The target, the transcriptional regulator MraZ from Verrucomicrobiota: MGKNGRKWRKNKNMSEISTEPNFYAGEFSKQLDEKRRVTIPAKWRFKGDEAENSYLAIPTTYGSISVMPPQMIADLHSKISKISMANPAKRKALSKFLSKSCTFGCDKQGRIMLGETILSHVGIAKDVCLVGMGATFEIWNPETRAKWLGESSEQDEVALLEELGL

The starting design, a 78-residue minibinder: SLGRMFLDKSREAFEEAKRNGDANAYNNGVWKFSLAVIHIVDEQSDELADPALELMEELAAQRPSMARRLRRLARPLQ

The site on MraZ combined a helical surface, including I73, H77, I80, S84, M85, R91, S95, L98 and S99, with the strand residues L56, C102, T103 and F104 and a loop around A51. The binder faced it mainly through helix 2, with helix 1 alongside. All structures and effects on binding described here were computed by a structure prediction model that scored the interface, and none was measured. Each variant was made from, and compared with, the best design up to that point, called the parent sequence.

N28I replaced an asparagine in binder helix 2 that lay against target C102 and T103 and hydrogen-bonded to T103 through both its backbone and its side chain. The variant ranked lower than the parent sequence, and the model could not place it reliably on the target. A branched, nonpolar side chain cannot hydrogen-bond to the strand backbone, and its shape may also have fitted poorly.

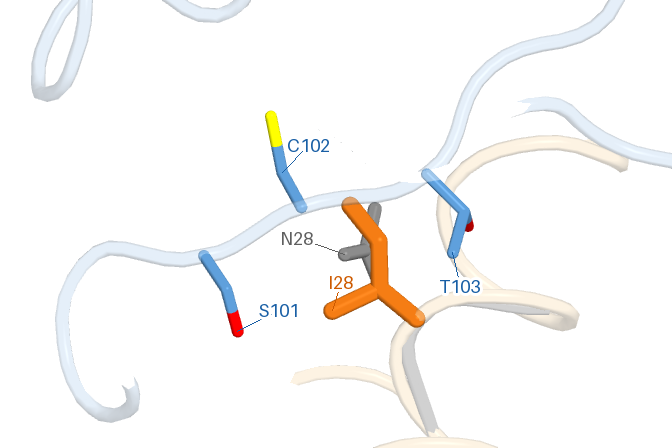
N28I laid onto the parent's pose, with the old side chain in gray, the new one in orange and target S101, C102 and T103 in blue. Dashes in these pictures mark polar contacts in a single prediction; the discussion ignores those that don't recur across predictions.

E43L changed a helix 2 glutamate that rested against target R91 and formed a salt bridge with it. Predicted binding was essentially unchanged, and the parent sequence was kept. The leucine found no consistent partner. Elsewhere, binder M5 gained a contact with target S99, while a few others lapsed, including the hydrogen bond from binder S34 to target H77. The salt bridge at this position appeared dispensable.

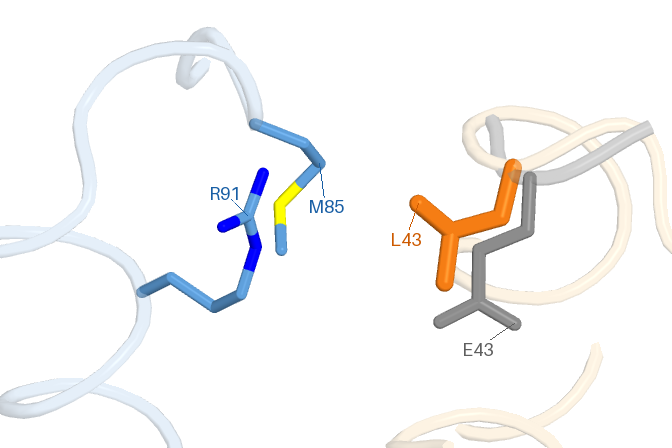
E43L beside target M85 and R91.

Q78F altered the binder's C-terminal residue, which only grazed target R9. The variant ranked about level with the parent sequence and was not retained. The phenylalanine made no lasting contact, and a salt bridge between binder R72 and target E16 disappeared. The end of the chain probably offered the ring nowhere to bury itself.

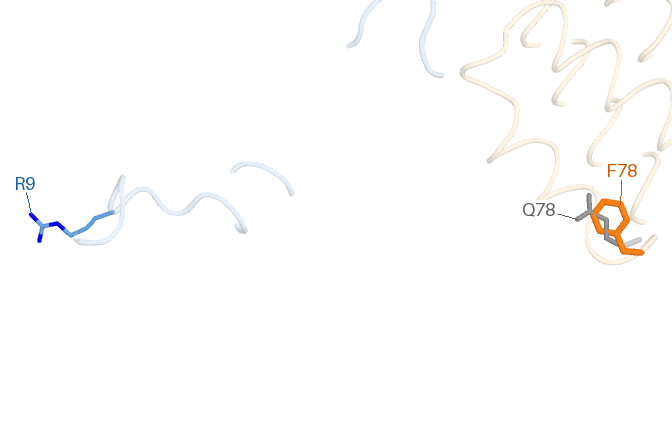
Q78F near target R9.

N28M put a flexible, unbranched side chain in place of the binder asparagine that touched target C102 and hydrogen-bonded to T103. The result was a predicted loss, with no dependable binding geometry to inspect. Since methionine and isoleucine both fell short, branching alone was an unlikely explanation, and the strand seemed to prefer the short, polar asparagine.

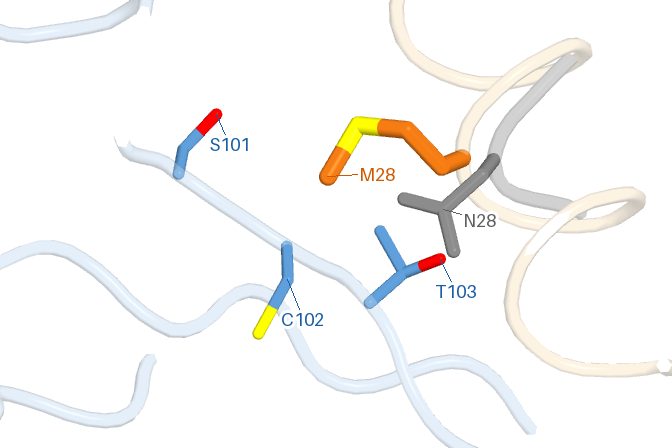
N28M with target S101, C102 and T103.

I40E introduced a charge at a helix 2 isoleucine that leaned on target W8, near the target's N-terminus. This variant was predicted to bind more weakly, and its placement on the target was uncertain. Glutamate would be a poor substitute in a hydrophobic contact with tryptophan, although it could equally have disturbed the packing of the binder's own helices.

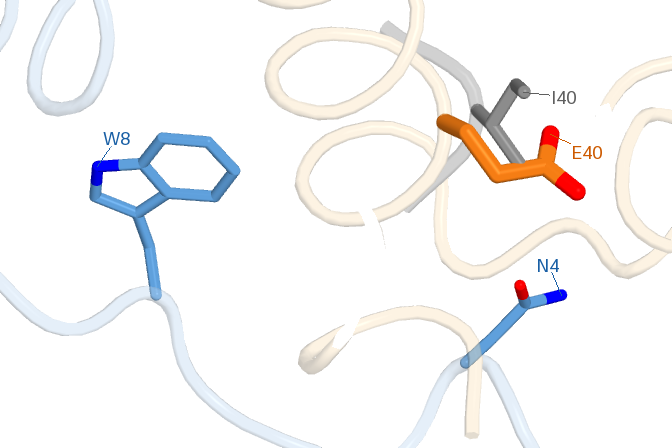
I40E with target N4 and W8.

L35F enlarged a leucine in the middle of binder helix 2 that sat against target L98. It was inferior by the score, and the model settled on no trustworthy arrangement of the two chains. Both side chains are hydrophobic, so the likely problem was shape, with too little room for a rigid ring.

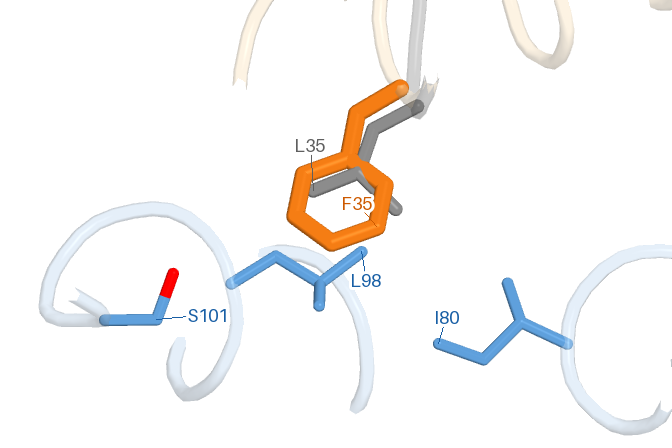
L35F among target I80, L98 and S101.

H39F replaced a histidine one turn further along binder helix 2 that had no consistent contact with the target. The outcome was a large predicted gain, and the variant became the parent sequence. The phenylalanine nestled against target M85, L94 and L98, while the salt bridge from binder R72 to target E16 was lost. The nonpolar ring probably covered a hydrophobic patch that the more polar histidine had left unused.

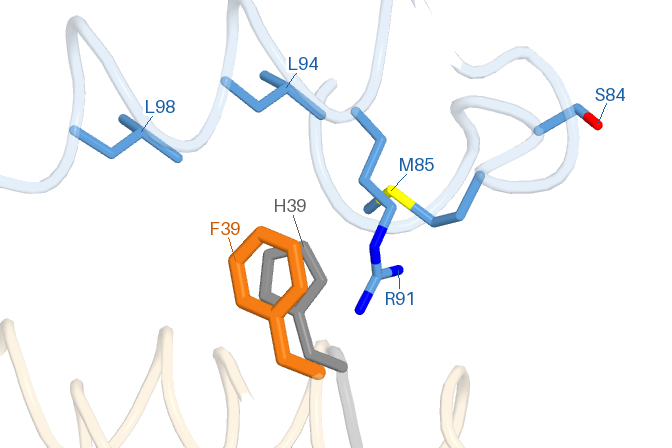
H39F with target S84, M85, R91, L94 and L98.

I38T, made on the parent carrying F39, shortened a helix 2 isoleucine that contacted target H77, I80 and S81. It ranked lower. The threonine still touched target S81 and formed a hydrogen bond to H77, but no longer reached I80. The new polar bond apparently did not make up for the lost hydrophobic packing.

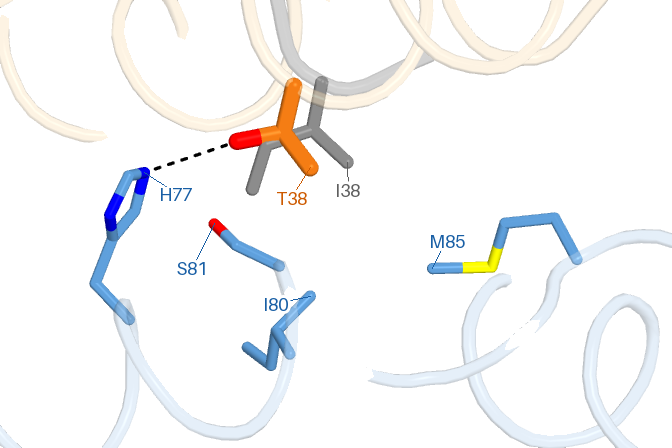
I38T facing target H77, I80, S81 and M85.

A23K placed a long, positive side chain near the start of binder helix 2, where alanine had touched target A51. The ranking hardly moved, so the parent sequence stayed. The lysine only brushed target E50. Any attraction between the opposite charges was probably weak at this edge of the site, where water could screen them.

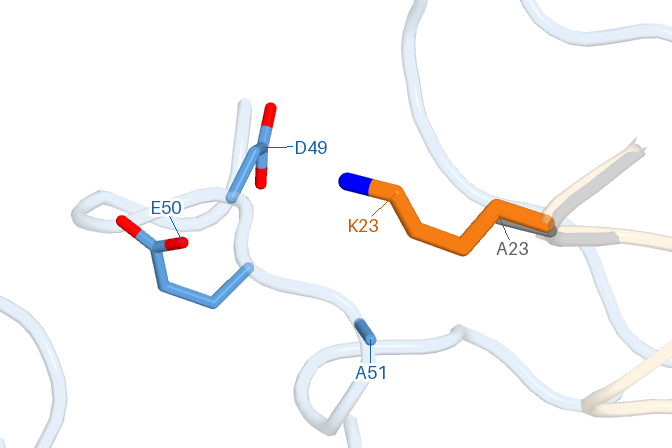
A23K near target D49, E50 and A51.

W31M removed the helix 2 tryptophan that spanned target L56, I73, H77 and T103 and hydrogen-bonded to target S101. The variant was predicted to bind far more weakly, and no reliable complex emerged. The broad indole ring had bridged the helical and strand parts of the site, so it was likely an anchor. Methionine could supply neither its surface nor its hydrogen-bond donor.

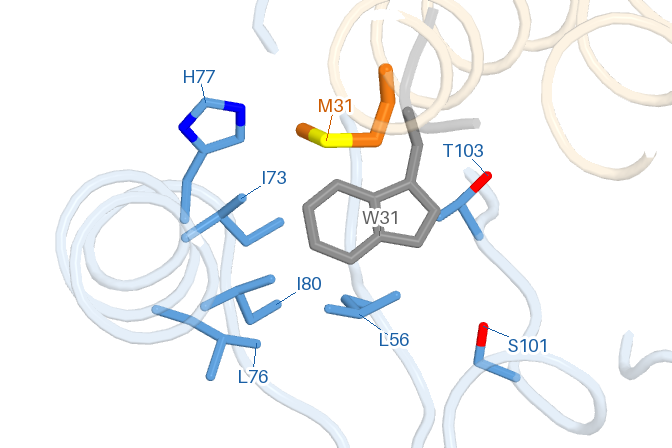
W31M among target L56, I73, L76, H77, I80, S101 and T103.

R63E reversed the charge of a binder loop residue that made only glancing contact with target A51. There was no appreciable predicted change, and the replacement was not carried forward. The glutamate had no regular partner on the target, and the hydrogen bond from binder N27 to target S54 dropped out. Charge at this peripheral position seemed to matter little.

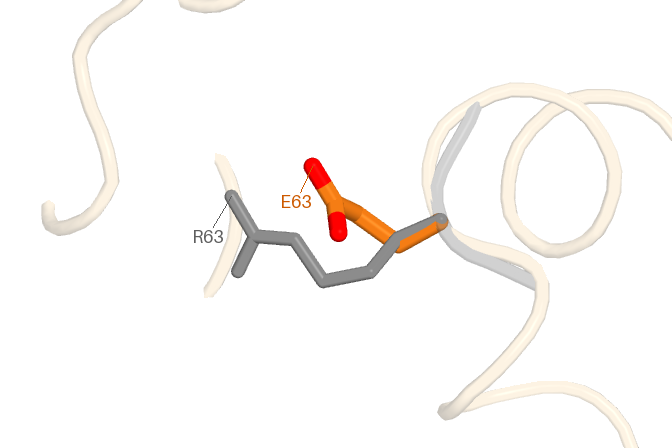
R63E with the old binder laid onto the new pose and no target residue close enough to be drawn.

K32I exchanged a helix 2 lysine that, in this parent, hydrogen-bonded to the backbone of target S101. The two designs were about equal by the score, and the lysine was kept. The isoleucine did not engage the target in any sustained way. The lysine's bond may have been worth little because water could satisfy the same backbone group.

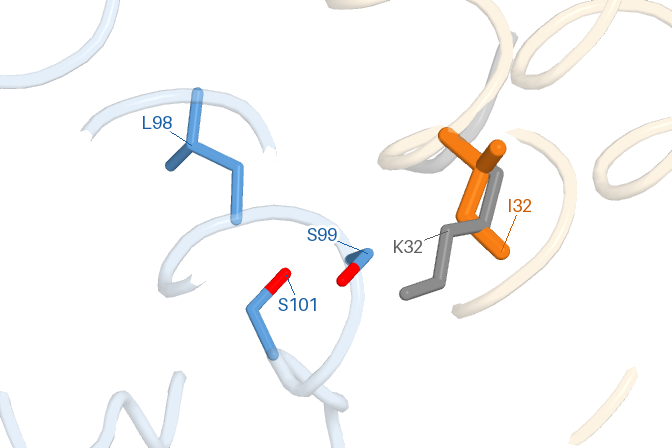
K32I beside target L98, S99 and S101.

L2I moved the branch point of a side chain in binder helix 1 that lay against target R91 and S95. The variant was predicted to bind more tightly and became the parent sequence, now carrying L2I/H39F. The isoleucine kept the same partners, but the surrounding contacts shifted. Binder F6 reached target S95, binder F39 traded target M85 for R91, and binder D42 gained a hydrogen bond to target S84. Binder D42 and E43 both lost their salt bridges to target R91. A small resettling of the helices may have produced the gain, though no single contact could be credited.

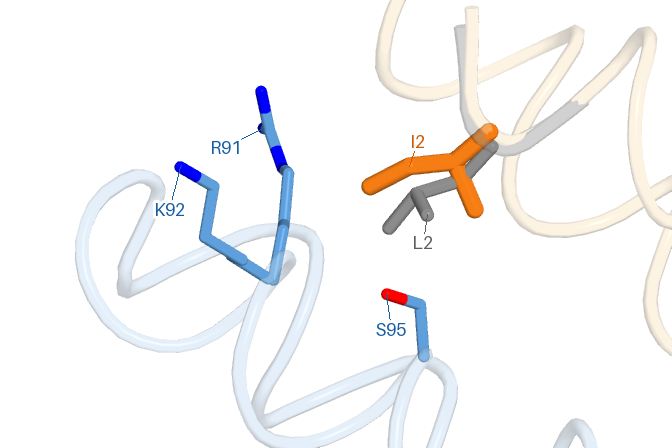
L2I with target R91, K92 and S95, the old binder laid onto the new pose.

D42M replaced the helix 2 aspartate that now touched target S84, M85 and R91 and hydrogen-bonded to S84 and the backbone of M85. A predicted loss followed. The methionine stayed in contact with target M85 and R91 but made neither hydrogen bond. Although close to the hydrophobic patch, this spot appeared to suit a short hydrogen-bond acceptor better than extra nonpolar surface.

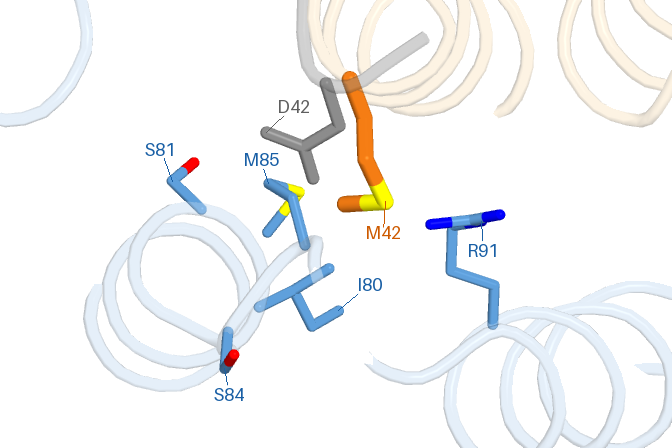
D42M with target I80, S81, S84, M85 and R91.

N28Q lengthened by one methylene group the binder asparagine that lay against target C102 and hydrogen-bonded to T103. The variant was inferior to the parent sequence by the score. The glutamine preserved those interactions, and the backbone of binder N27 added a hydrogen bond to target T103, so the contacts did not explain the loss. Taken with the isoleucine and methionine variants, the result suggested that the position needed asparagine's length as well as its amide.

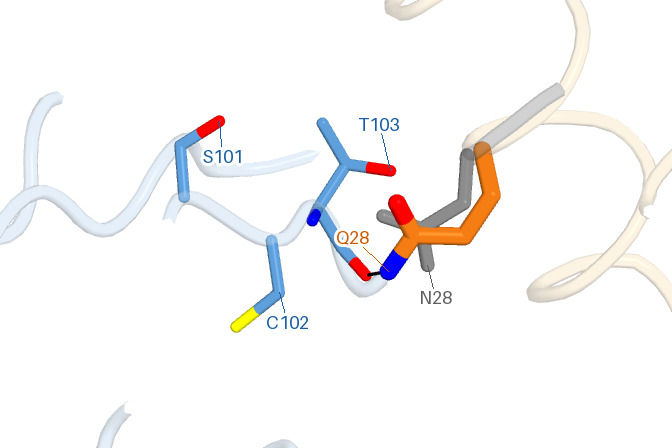
N28Q against target S101, C102 and T103.

K9M removed the charge from a helix 1 residue that rested on target S99. The variant ranked higher, and the replacement was carried forward. The methionine touched the same serine, so the contacts gave no clear reason. One possibility was that a neutral side chain of similar length cost less than lysine to shield from water.

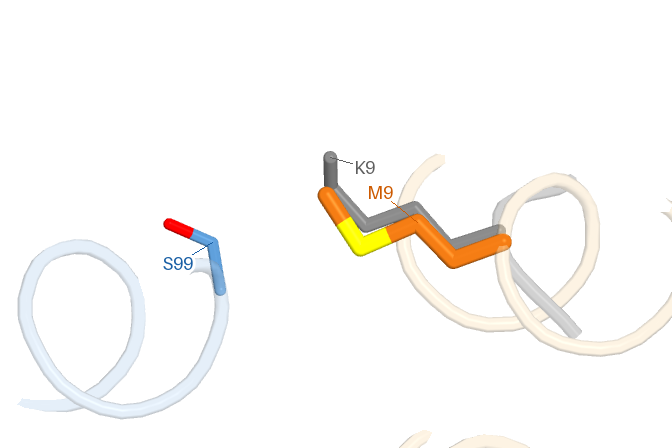
K9M beside target S99.

The best design overall was L2I/K9M/H39F: SIGRMFLDMSREAFEEAKRNGDANAYNNGVWKFSLAVIFIVDEQSDELADPALELMEELAAQRPSMARRLRRLARPLQ

It ranked far higher than the starting design, and its interface was predicted with confidence. Binder helix 2 ran from target F104 and G105 at one end to target S84, M85 and R91 at the other, with binder F39 against target R91 and L98. In helix 1, binder I2, M5, F6 and M9 together covered target R91, S95, L98 and S99. The starting design's contacts with the target's N-terminal segment, including W8, were no longer part of the interface.

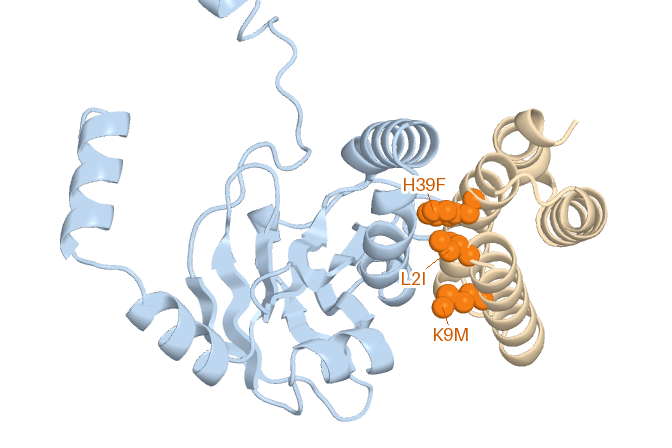
The whole final complex, with the target in pale blue, the binder in pale orange and the side chains that differ from the start as orange spheres.

Against this target, the predictions favored a binder helix with a closely fitted hydrophobic face. That meant tryptophan at 31 between the target's helices and strands, leucine at 35 on target L98, isoleucine at 38 reaching target I80, and phenylalanine at 39 beside target L98, the source of the largest predicted gain. They also favored short polar side chains flanking that face: asparagine at 28 for target T103, and aspartate at 42 for target S84 and the M85 backbone. On binder helix 1, isoleucine was preferred at 2 and methionine at 9.

The changes to avoid in the binder were smaller side chains at 31 or 38, an aromatic ring at 35, nonpolar residues at 28 or 42, and a longer amide at 28. Glutamate at 40 was also disfavored, though it was tested only in the starting design. The replacements tried at binder positions 23, 32, 43, 63 and 78 made little difference, suggesting that predicted binding depended more on shape and well-placed hydrogen bonds than on charges around the rim.